ClpS is a bacterial adaptor protein that delivers substrates to the ATP-dependent Clp protease. The site considered here spans two of its helices, a neighbouring strand and nearby loops, and the binder is an antibody Fv.

The target sequence is: MDPIRTRTAGFSAATIAPERTDAPEVEDRAGHDRGWNVVVWNDPVNLMSYVVLVFRRIFGYSEEKATRLMLEVHHEGRSIVSTAPREKAEIDCYTLHRYALWATIERA

The starting design is: VH: EVQLVQSGAEVKKPGASVKVSCKASGYTSTHYSMHWVRQAPGQGLEWIGGINSQSGMTIYRRKFQGRVTMTADTSTSTVYMELSSLRSEDTAVYYCARITVTEDNYWGQGTLVTVSS VL: DVQVTQSPSSLSASVGDRVTITCRSSQSLTDENGIKFLSWYLHKPGKAPQLLIYEASNRASGVPDRFSGSGSGTDFTLTISSLQPEDFATYYCMQNDQPPLTFGQGTKVEIK

This is the structural model for those sequences.
């Protein structure tokens, strides 16, 4: 998850994830969480420019990177837009759904 | 196209539990989250929580934490909301809904749950 | 939690009247890109809520053009330019910036 998006998206620990018990501390100790892919699927309803805006807003990506990922969704039918520990991947996936994008998570 | 169809009305006694189902059709339910909203008689709309039907992750309004459980069955494109330790104040119409920041917005027909002693 | 408060709680109006309902949030609902996380719903007894306005000012598909929304930051307005018999209902604003999603208390519009 992009730290900028977490801080600017308005989602606080009270709504989705318990930040005080988050995966970074468990991850450091265990070292076993290989991460989860956040996957966005091609959805004919959403405009390409909207998808780019959402990727930039949620992940803090440059316009160039966000456009490349959007084009991958468009041309390949799906794209792995982020890889993160499970809790962060679930938060990102939920946020993508709030923005009306088709998204799933899957083990990396 | 997109439809959310809920289970039928329920009459329960205080202390019981109720489980309401919401079946989605016309889209791939595993790619979206579902919300639950209720309205008690004479009251406004109240968000209860939401579930990512693919992962099973839930977010509950604090008021309902400990009494509500949301689950999903991806094979049937159905989500469930169970509310336990029912009180008369839980008498309401319960809606499932897909809610986004865009016009992508769909509601089930509502399920009346009546809690009476 | 983000609170939203509607005004008035109820009003009486005649067919053809202009109706204005306001919604104020406890914090800004406009992000750095100008996206506004405020929706308006119409709700009649026995029916599911119906989305009227999303992103503060965009009419949802099929919503008559007599409905309009405006506002930014913390202050938002729903206007019905010429009230019709089918418009008397309860109206809710809702913030969808962050969970818990919160609705205003509602504004009941009654026909005189």
């Amino acid at each position: 998850m992009d730290p900028i998006r977490t801080r600017t998206a308005g989602f606080s620990a009270a709504t989705i994830a318990p930040e005080r018990t988050d995966a970074p501390e468990v991850e450091d100790r265990a070292g076993h969480d290989r991460g989860w892919n956040v996957v966005v699927w091609n959805d004919p309803v959403n405009l390409m420019s909207y998808v780019v805006l959402v990727f930039r807003r949620i992940f803090g990506y440059s316009e160039e990177k966000a456009t490349r990922l959007m084009l991958e969704v468009h041309h390949e039918g799906r794209s792995i837009v982020s890889t993160a520990p499970r809790e962060k991947a679930e938060i990102d996936c939920y946020t993508l759904h709030r923005y009306a994008l088709w998204a799933t998570i899957e083990r990396a | 196209e997109v439809q959310l169809v809920q289970s039928g009305a329920e009459v329960k006694k205080p202390g019981a539990s109720v489980k309401v189902s919401c079946k989605a059709s016309g889209y791939t339910s595993t790619h979206y989250s579902m919300h639950w909203v209720r309205q008690a008689p004479g009251q406004g709309l109240e968000w209860i929580g939401g579930i990512n039907s693919q992962s099973g992750m839930t977010i509950y309004r604090r008021k309902f934490q400990g009494r509500v459980t949301m689950t999903a069955d991806t094979s049937t494109s159905t989500v469930y909301m169970e509310l336990s330790s029912l009180r008369s104040e839980d008498t309401a119409v319960y809606y499932c809904a897909r809610i986004t920041v865009t016009e992508d917005n769909y509601w089930g027909q509502g399920t009346l749950v009546t809690v009476s002693s | 939690d983000v609170q939203v408060t509607q005004s008035p709680s109820s009003l009486s109006a005649s067919v053809g009247d202009r109706v204005t309902i306001t919604c104020r949030s406890s914090q800004s609902l406009t992000d750095e890109n100008g996206i506004k996380f405020l929706s308006w719903y119409l709700h009649k007894p026995g029916k599911a809520p119906q989305l009227l306005i999303y992103e503060a000012s965009n009419r949802a598909s099929g919503v008559p053009d007599r409905f309009s929304g405006s506002g930014s930051g913390t202050d938002f307005t729903l206007t019905i330019s010429s009230l019709q018999p089918e418009d008397f209902a309860t109206y809710y604003c809702m913030q969808n910036d962050q969970p818990p999603l919160t609705f205003g208390q509602g504004t009941k519009v009654e026909i005189k």

All structures and binding outcomes described here are computational predictions, and none comes from an assay. Antibody residues carry the prefix VH or VL and are numbered sequentially along each chain, while residues without a prefix belong to ClpS. At the start, CDR-H1 and CDR-H2 cover the region from E90 to I105, CDR-H3 lies along R98 to A100, and VL reaches R57, R98 and Y99. Each mutant is made from the running best and compared with it.

The first mutant, VH N52F, replaces a CDR-H2 asparagine that only grazes C93 and H97. It scores below the starting design and is set aside. The complex cannot be modelled with confidence, but a phenyl ring may be too large for the space beside this helix.

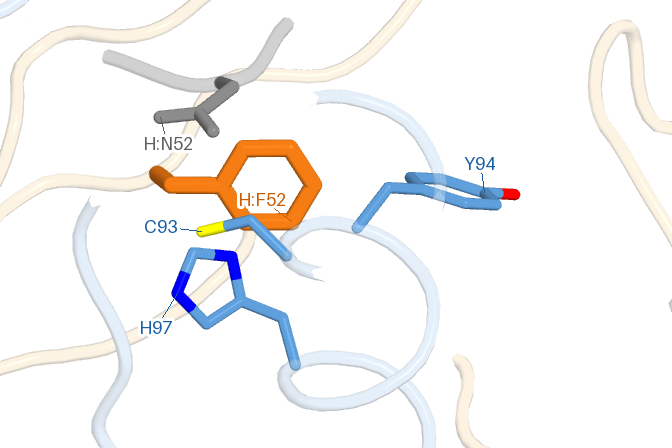
VH N52F beside ClpS C93, Y94 and H97, with the old side chain in gray, the new one in orange and target residues in blue. Dashes in these pictures mark polar contacts in a single prediction; some don't hold up in repeat predictions, and the text doesn't count them.

In the same loop, VH M57F changes a methionine that rests against E90. The replacement is predicted to be strongly advantageous, and this mutant becomes the running best. The phenylalanine keeps E90 and adds P18 and I91, probably because a broad, rigid ring covers this partly nonpolar patch better than a flexible chain. Elsewhere, VH T102 gains contact with Y50, while VH Y32 leaves A100 and VL P99 leaves Y94.

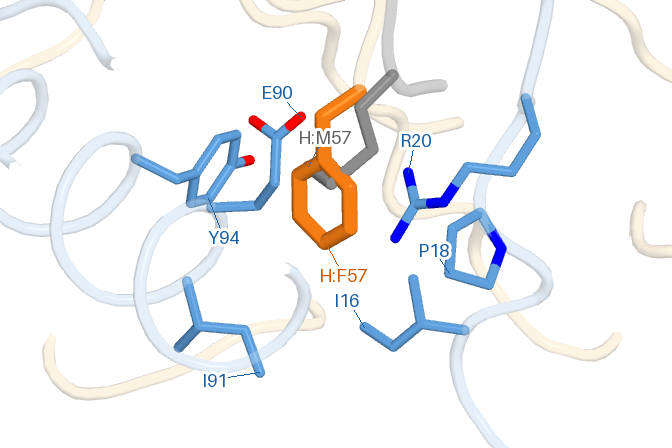
VH M57F with ClpS P18, E90, I91 and Y94.

VH Q54H alters a CDR-H2 glutamine that lies against T104 and hydrogen-bonds to the backbone of I105. It scores far below the running best, with no reliable binding geometry. A shorter, stiffer histidine may be unable to reach the strand backbone as glutamine does.

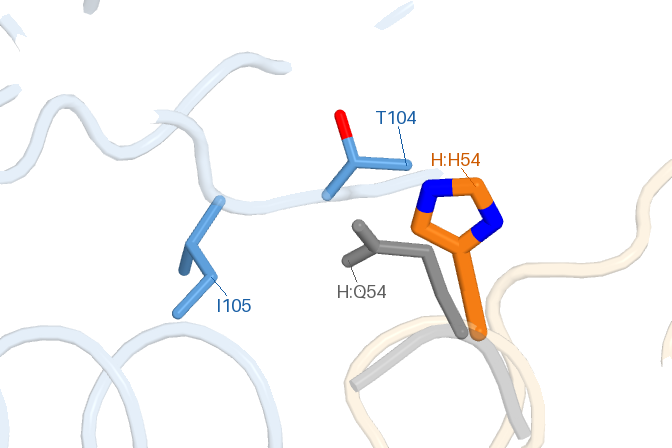
VH Q54H next to ClpS T104 and I105.

In CDR-H1, VH H31F replaces a histidine that touches W102 and uses its backbone to hydrogen-bond with H97 and A103. The change is predicted to be severely damaging. No dependable model results, but since phenylalanine has the same backbone groups, the smaller size or polarity of the imidazole presumably matters.

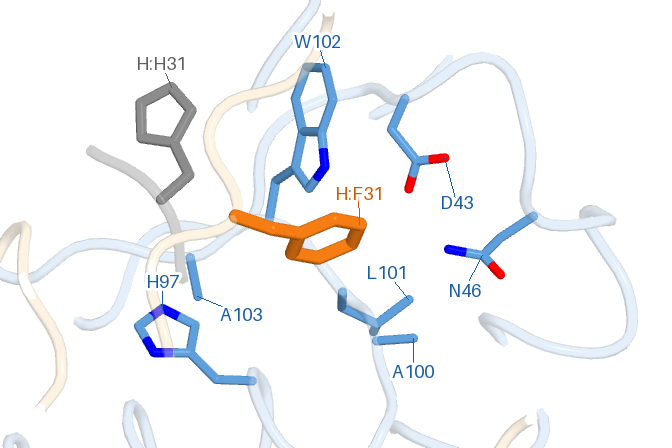
VH H31F among ClpS H97, W102 and A103.

The mutant VH R98H/VL D97I pairs changes at a CDR-H3 arginine with no steady target contact and a CDR-L3 aspartate whose backbone hydrogen-bonds to the target's own R98. It falls far below the running best and cannot be placed confidently on ClpS. Either replacement could disturb the shape of its loop, and their effects cannot be separated.

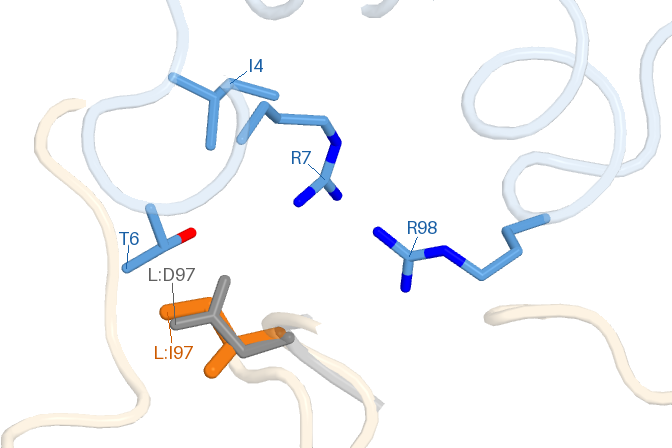
VL D97I near ClpS T6, R7 and R98.

VH T58I/I59F changes adjacent CDR-H2 residues: the threonine hydrogen-bonds to the backbone of E19, and the isoleucine contacts F11, I16 and Y94. The pair is predicted to be highly damaging. The antibody shifts, leaving VH I58 skimming A13 to I16 and VH F59 against Y94 alone. New contacts appear, including a salt bridge from VL E55 to R57, but VH H31 and VH S33 lose their backbone hydrogen bonds to H97. The added bulk or the missing hydroxyl may unseat the loop.

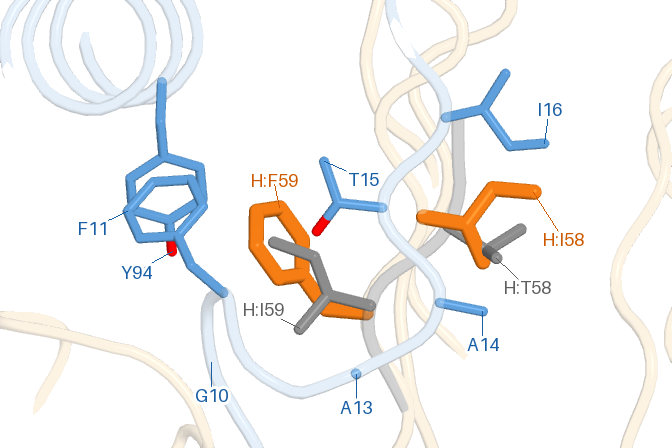
VH T58I/I59F with ClpS F11, A13 to I16 and Y94.

VH S33T adds a methyl group to a CDR-H1 serine that sits against Y94 and H97 and hydrogen-bonds to the latter through both backbone and side chain. This mutant scores far below the running best. Its binding mode is unresolved, but because threonine retains the hydroxyl, crowding is the likeliest cause.

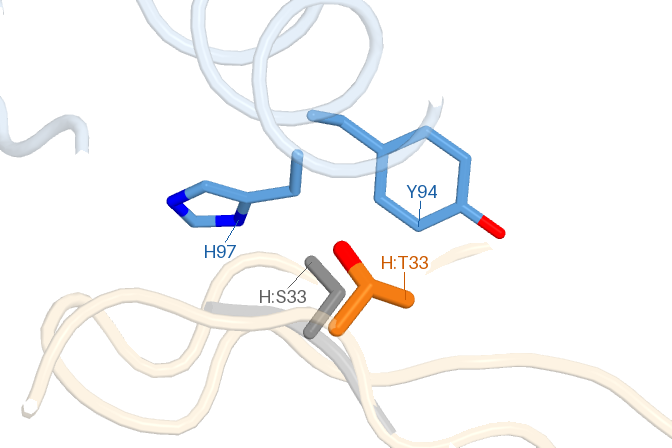
VH S33T beside ClpS Y94 and H97.

In CDR-L1, VL D31Y/I35Q replaces an aspartate that forms a salt bridge with R57 and an isoleucine that contacts L53. The combination is predicted to be very damaging, and no trustworthy complex emerges. It removes both a complementary charge and a nonpolar partner for leucine, either of which could account for the decline.

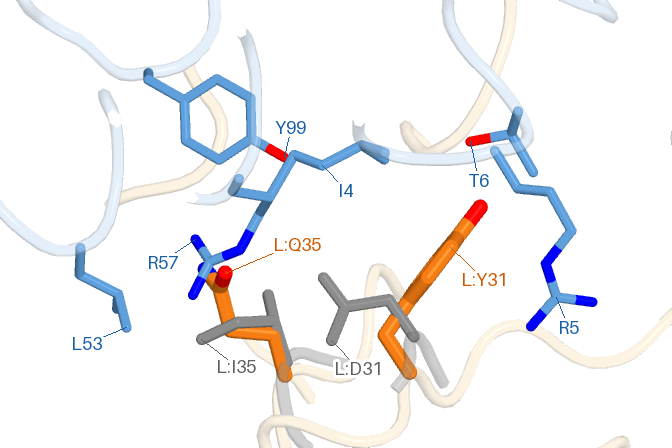
VL D31Y/I35Q with ClpS L53, R57 and Y99.

VL D97L changes only the aspartate whose backbone bonds to ClpS R98. It scores far below the running best, without a well-defined pose. Leucine could in principle keep a backbone bond, so the carboxylate probably has a role of its own, in shaping the loop or complementing nearby target arginines.

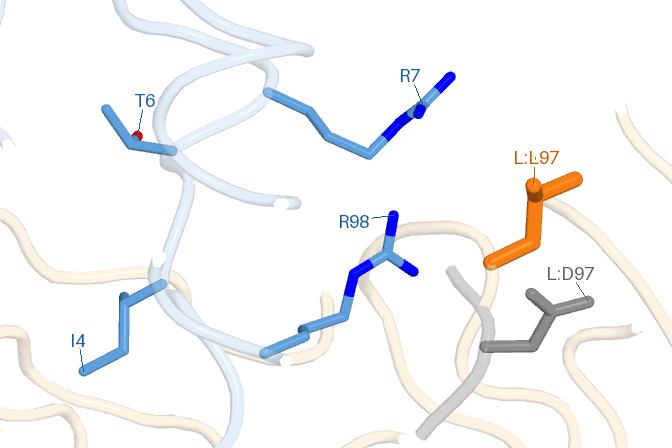
VL D97L near ClpS I4, T6, R7 and R98.

VH D104P/VL D97N converts that aspartate to its amide and also replaces a CDR-H3 aspartate that touches A100. The predicted effect is severely damaging, and the antibody's position is left uncertain. Proline may distort CDR-H3, or the lost negative charges may matter, and this mutant does not distinguish the two.

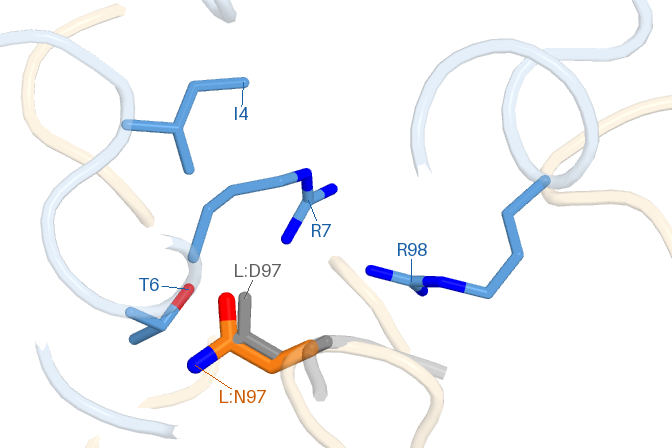
VL D97N with ClpS T6, R7 and R98.

VH N52V returns to the CDR-H2 asparagine, which in the running best only brushes E90, C93 and H97. The mutant scores above the running best and takes its place. Valine nestles against Y94 and H97, suggesting that a compact nonpolar group fits where phenylalanine does not. The pose also shifts: VH H35 gains Y94, VH I59 gains A14 and VH R62 bonds to the backbone of S12, while the CDR-H1 backbone bonds to H97 are lost.

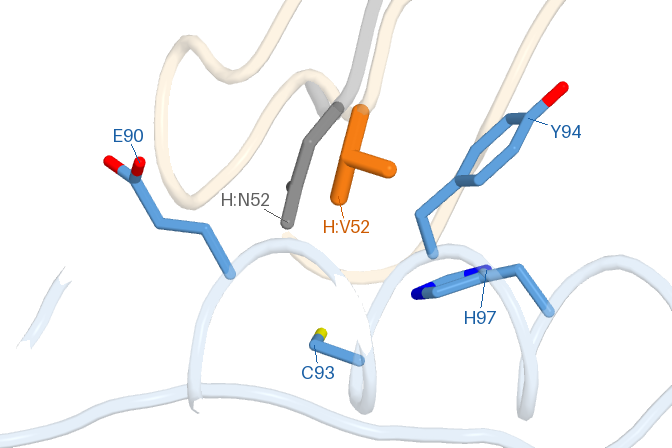
VH N52V among ClpS E90, C93, Y94 and H97.

In VH I59L/T102Y, the original isoleucine contacts A14, T15 and Y94, and the CDR-H3 threonine contacts Y50 and A100. The pair scores far below the running best and yields no credible arrangement. Altered branching at the first position or a much larger side chain at the second could spoil the fit.

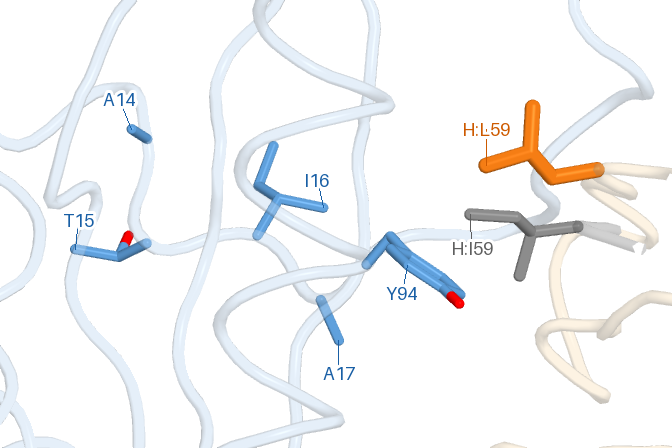
VH I59L beside ClpS A14, T15 and Y94.

VH T58A/VL Q98L replaces a threonine that now shares a backbone hydrogen bond with A17 and a CDR-L3 glutamine in marginal contact with ClpS R98. This mutant is predicted to be damaging. The alanine makes no lasting contact, and the leucine remains marginal. As the antibody shifts, CDR-H1 regains its backbone bonds to H97, but VH R62 loses A13 and VL P100 loses A14, and these losses may outweigh the gain.

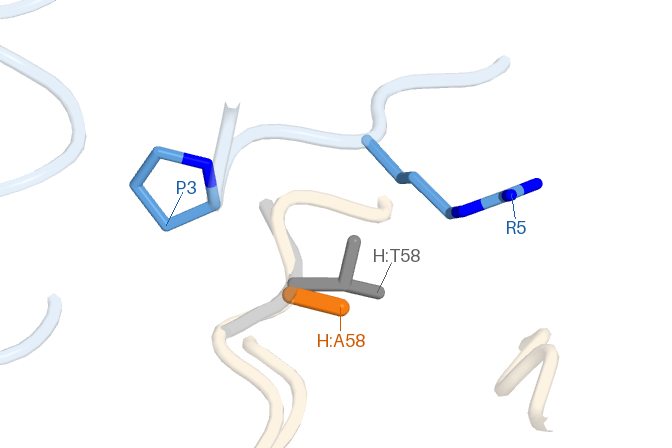
VH T58A with ClpS P3 and R5.

Within CDR-H3, VH I99E/V101T changes an isoleucine that scarcely reaches ClpS R98 and a valine that pairs its backbone with that residue and leans on Y99. It scores far below the running best. The antibody adopts a different pose, in which the glutamate has no stable partner and the threonine merely grazes T8. Making this nonpolar part of the loop polar probably disfavours its original seating.

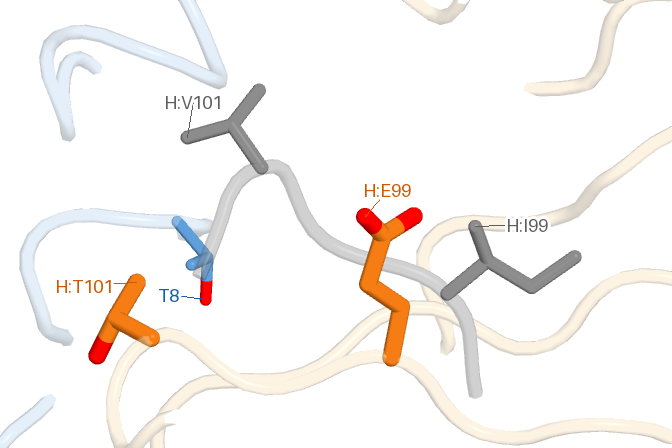
VH I99E/V101T with ClpS T8.

VH T100E replaces the intervening threonine, which fits against ClpS R98 and A100. The replacement is predicted to be strongly damaging, and no pose is convincing. Although an arginine is close by, the space may be too tight for a long, charged side chain.

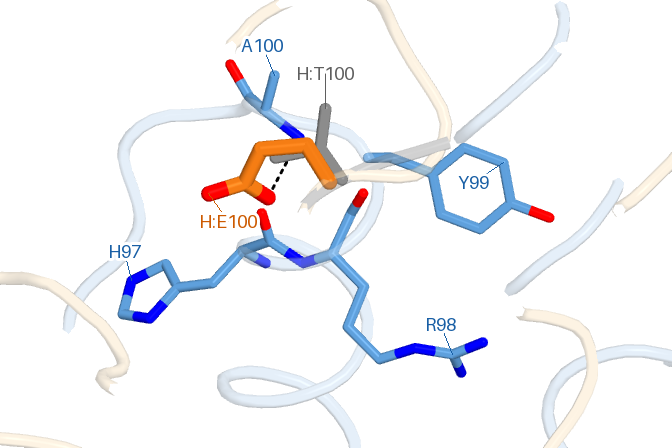
VH T100E alongside ClpS H97, R98, Y99 and A100.

In CDR-L1, VL N33Y/I35F replaces an asparagine that contacts L53 and an isoleucine now only lightly touching L53 and Y99. The pair is predicted to be advantageous and is carried into the running best. The tyrosine lies across L53, R56 and R57, and the phenylalanine meets Y50, L53, V54, R57 and Y99. With an accompanying shift, VH H31 recovers its backbone bonds to H97 and A103, while some contacts with S12 to A14 are lost. Fuller coverage of the helix by aromatic rings is the likely benefit, though neither replacement can be credited alone.

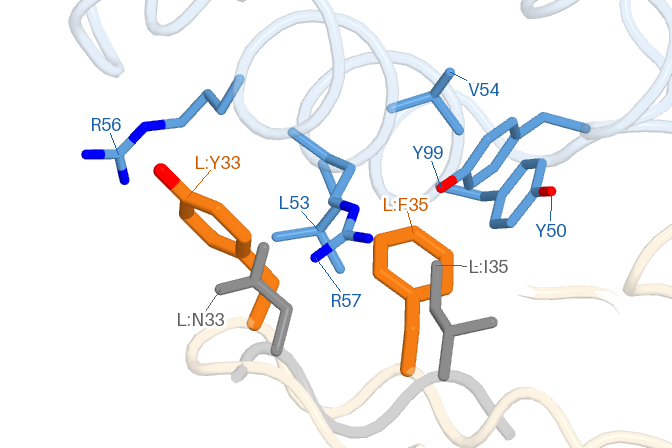
VL N33Y/I35F with ClpS Y50, L53, V54, R56, R57 and Y99.

VH I99E, on its own, changes the isoleucine at the fringe of ClpS R98. It scores far below the running best and gives no reliable complex, so glutamate is unfavourable here even without VH V101T. The slight original contact does not explain this, but the isoleucine may support CDR-H3 from within.

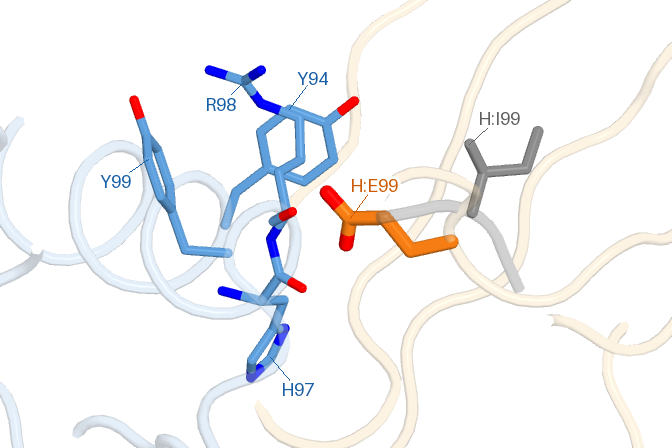
VH I99E near ClpS Y94, H97, R98 and Y99.

VL F37N replaces a CDR-L1 phenylalanine that rests on R57 and Y99. It is predicted to be tolerated, scoring about level with the running best, and is not carried forward. In a shifted pose, the asparagine hydrogen-bonds to Y99, and VL N96 gains a hydrogen bond to ClpS R98 as VL D97 loses one. Polar contacts appear to compensate for the missing ring.

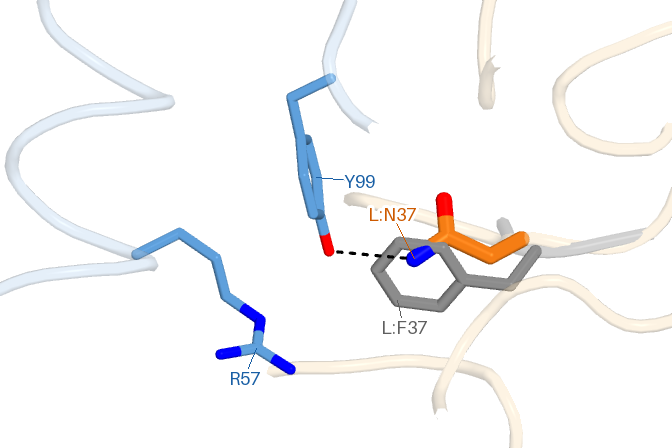
VL F37N beside ClpS R57 and Y99.

The best design of the series carries VH N52V/M57F and VL N33Y/I35F. It scores far above the starting design, and its interface is predicted with confidence.

Its sequence is: VH: EVQLVQSGAEVKKPGASVKVSCKASGYTSTHYSMHWVRQAPGQGLEWIGGIVSQSGFTIYRRKFQGRVTMTADTSTSTVYMELSSLRSEDTAVYYCARITVTEDNYWGQGTLVTVSS VL: DVQVTQSPSSLSASVGDRVTITCRSSQSLTDEYGFKFLSWYLHKPGKAPQLLIYEASNRASGVPDRFSGSGSGTDFTLTISSLQPEDFATYYCMQNDQPPLTFGQGTKVEIK

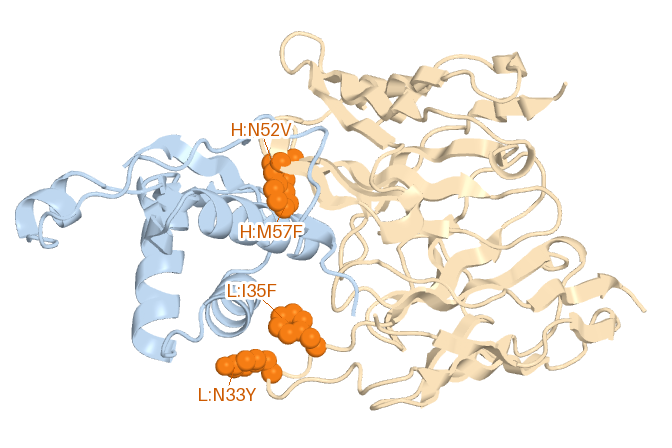
The whole final complex, with ClpS in pale blue, the antibody in pale orange and the side chains that differ from the start as orange spheres.

Against this site, the predictions favour a closely fitted, hydrogen-bonded centre flanked by aromatic side chains. On one flank, they favour phenylalanine at VH 57, covering F11, E90, I91 and Y94, with a compact valine at VH 52 against Y94 and H97. On the other, they favour VL Y33 and VL F35 together over the helix from Y50 to R57, while VL 37 accepts either phenylalanine or a hydrogen-bonding asparagine beside Y99.

At the centre, the preferred residues are histidine at VH 31, a small serine at VH 33 and a glutamine at VH 54 that reaches the I105 backbone. CDR-H3 fares best with nonpolar VH I99 and short VH T100, next to the backbone bond between VH V101 and ClpS R98. The best design also keeps VL D31 and VL D97, both modelled in salt bridges with R57, although only the latter is tested alone. The predictions disfavour a large ring at VH 52, extra bulk at VH 33, glutamate at VH 99 or VH 100, and loss of the acid at VL 97. They also argue for retaining VH T58 and VH I59, with less certainty because those positions change only in combinations.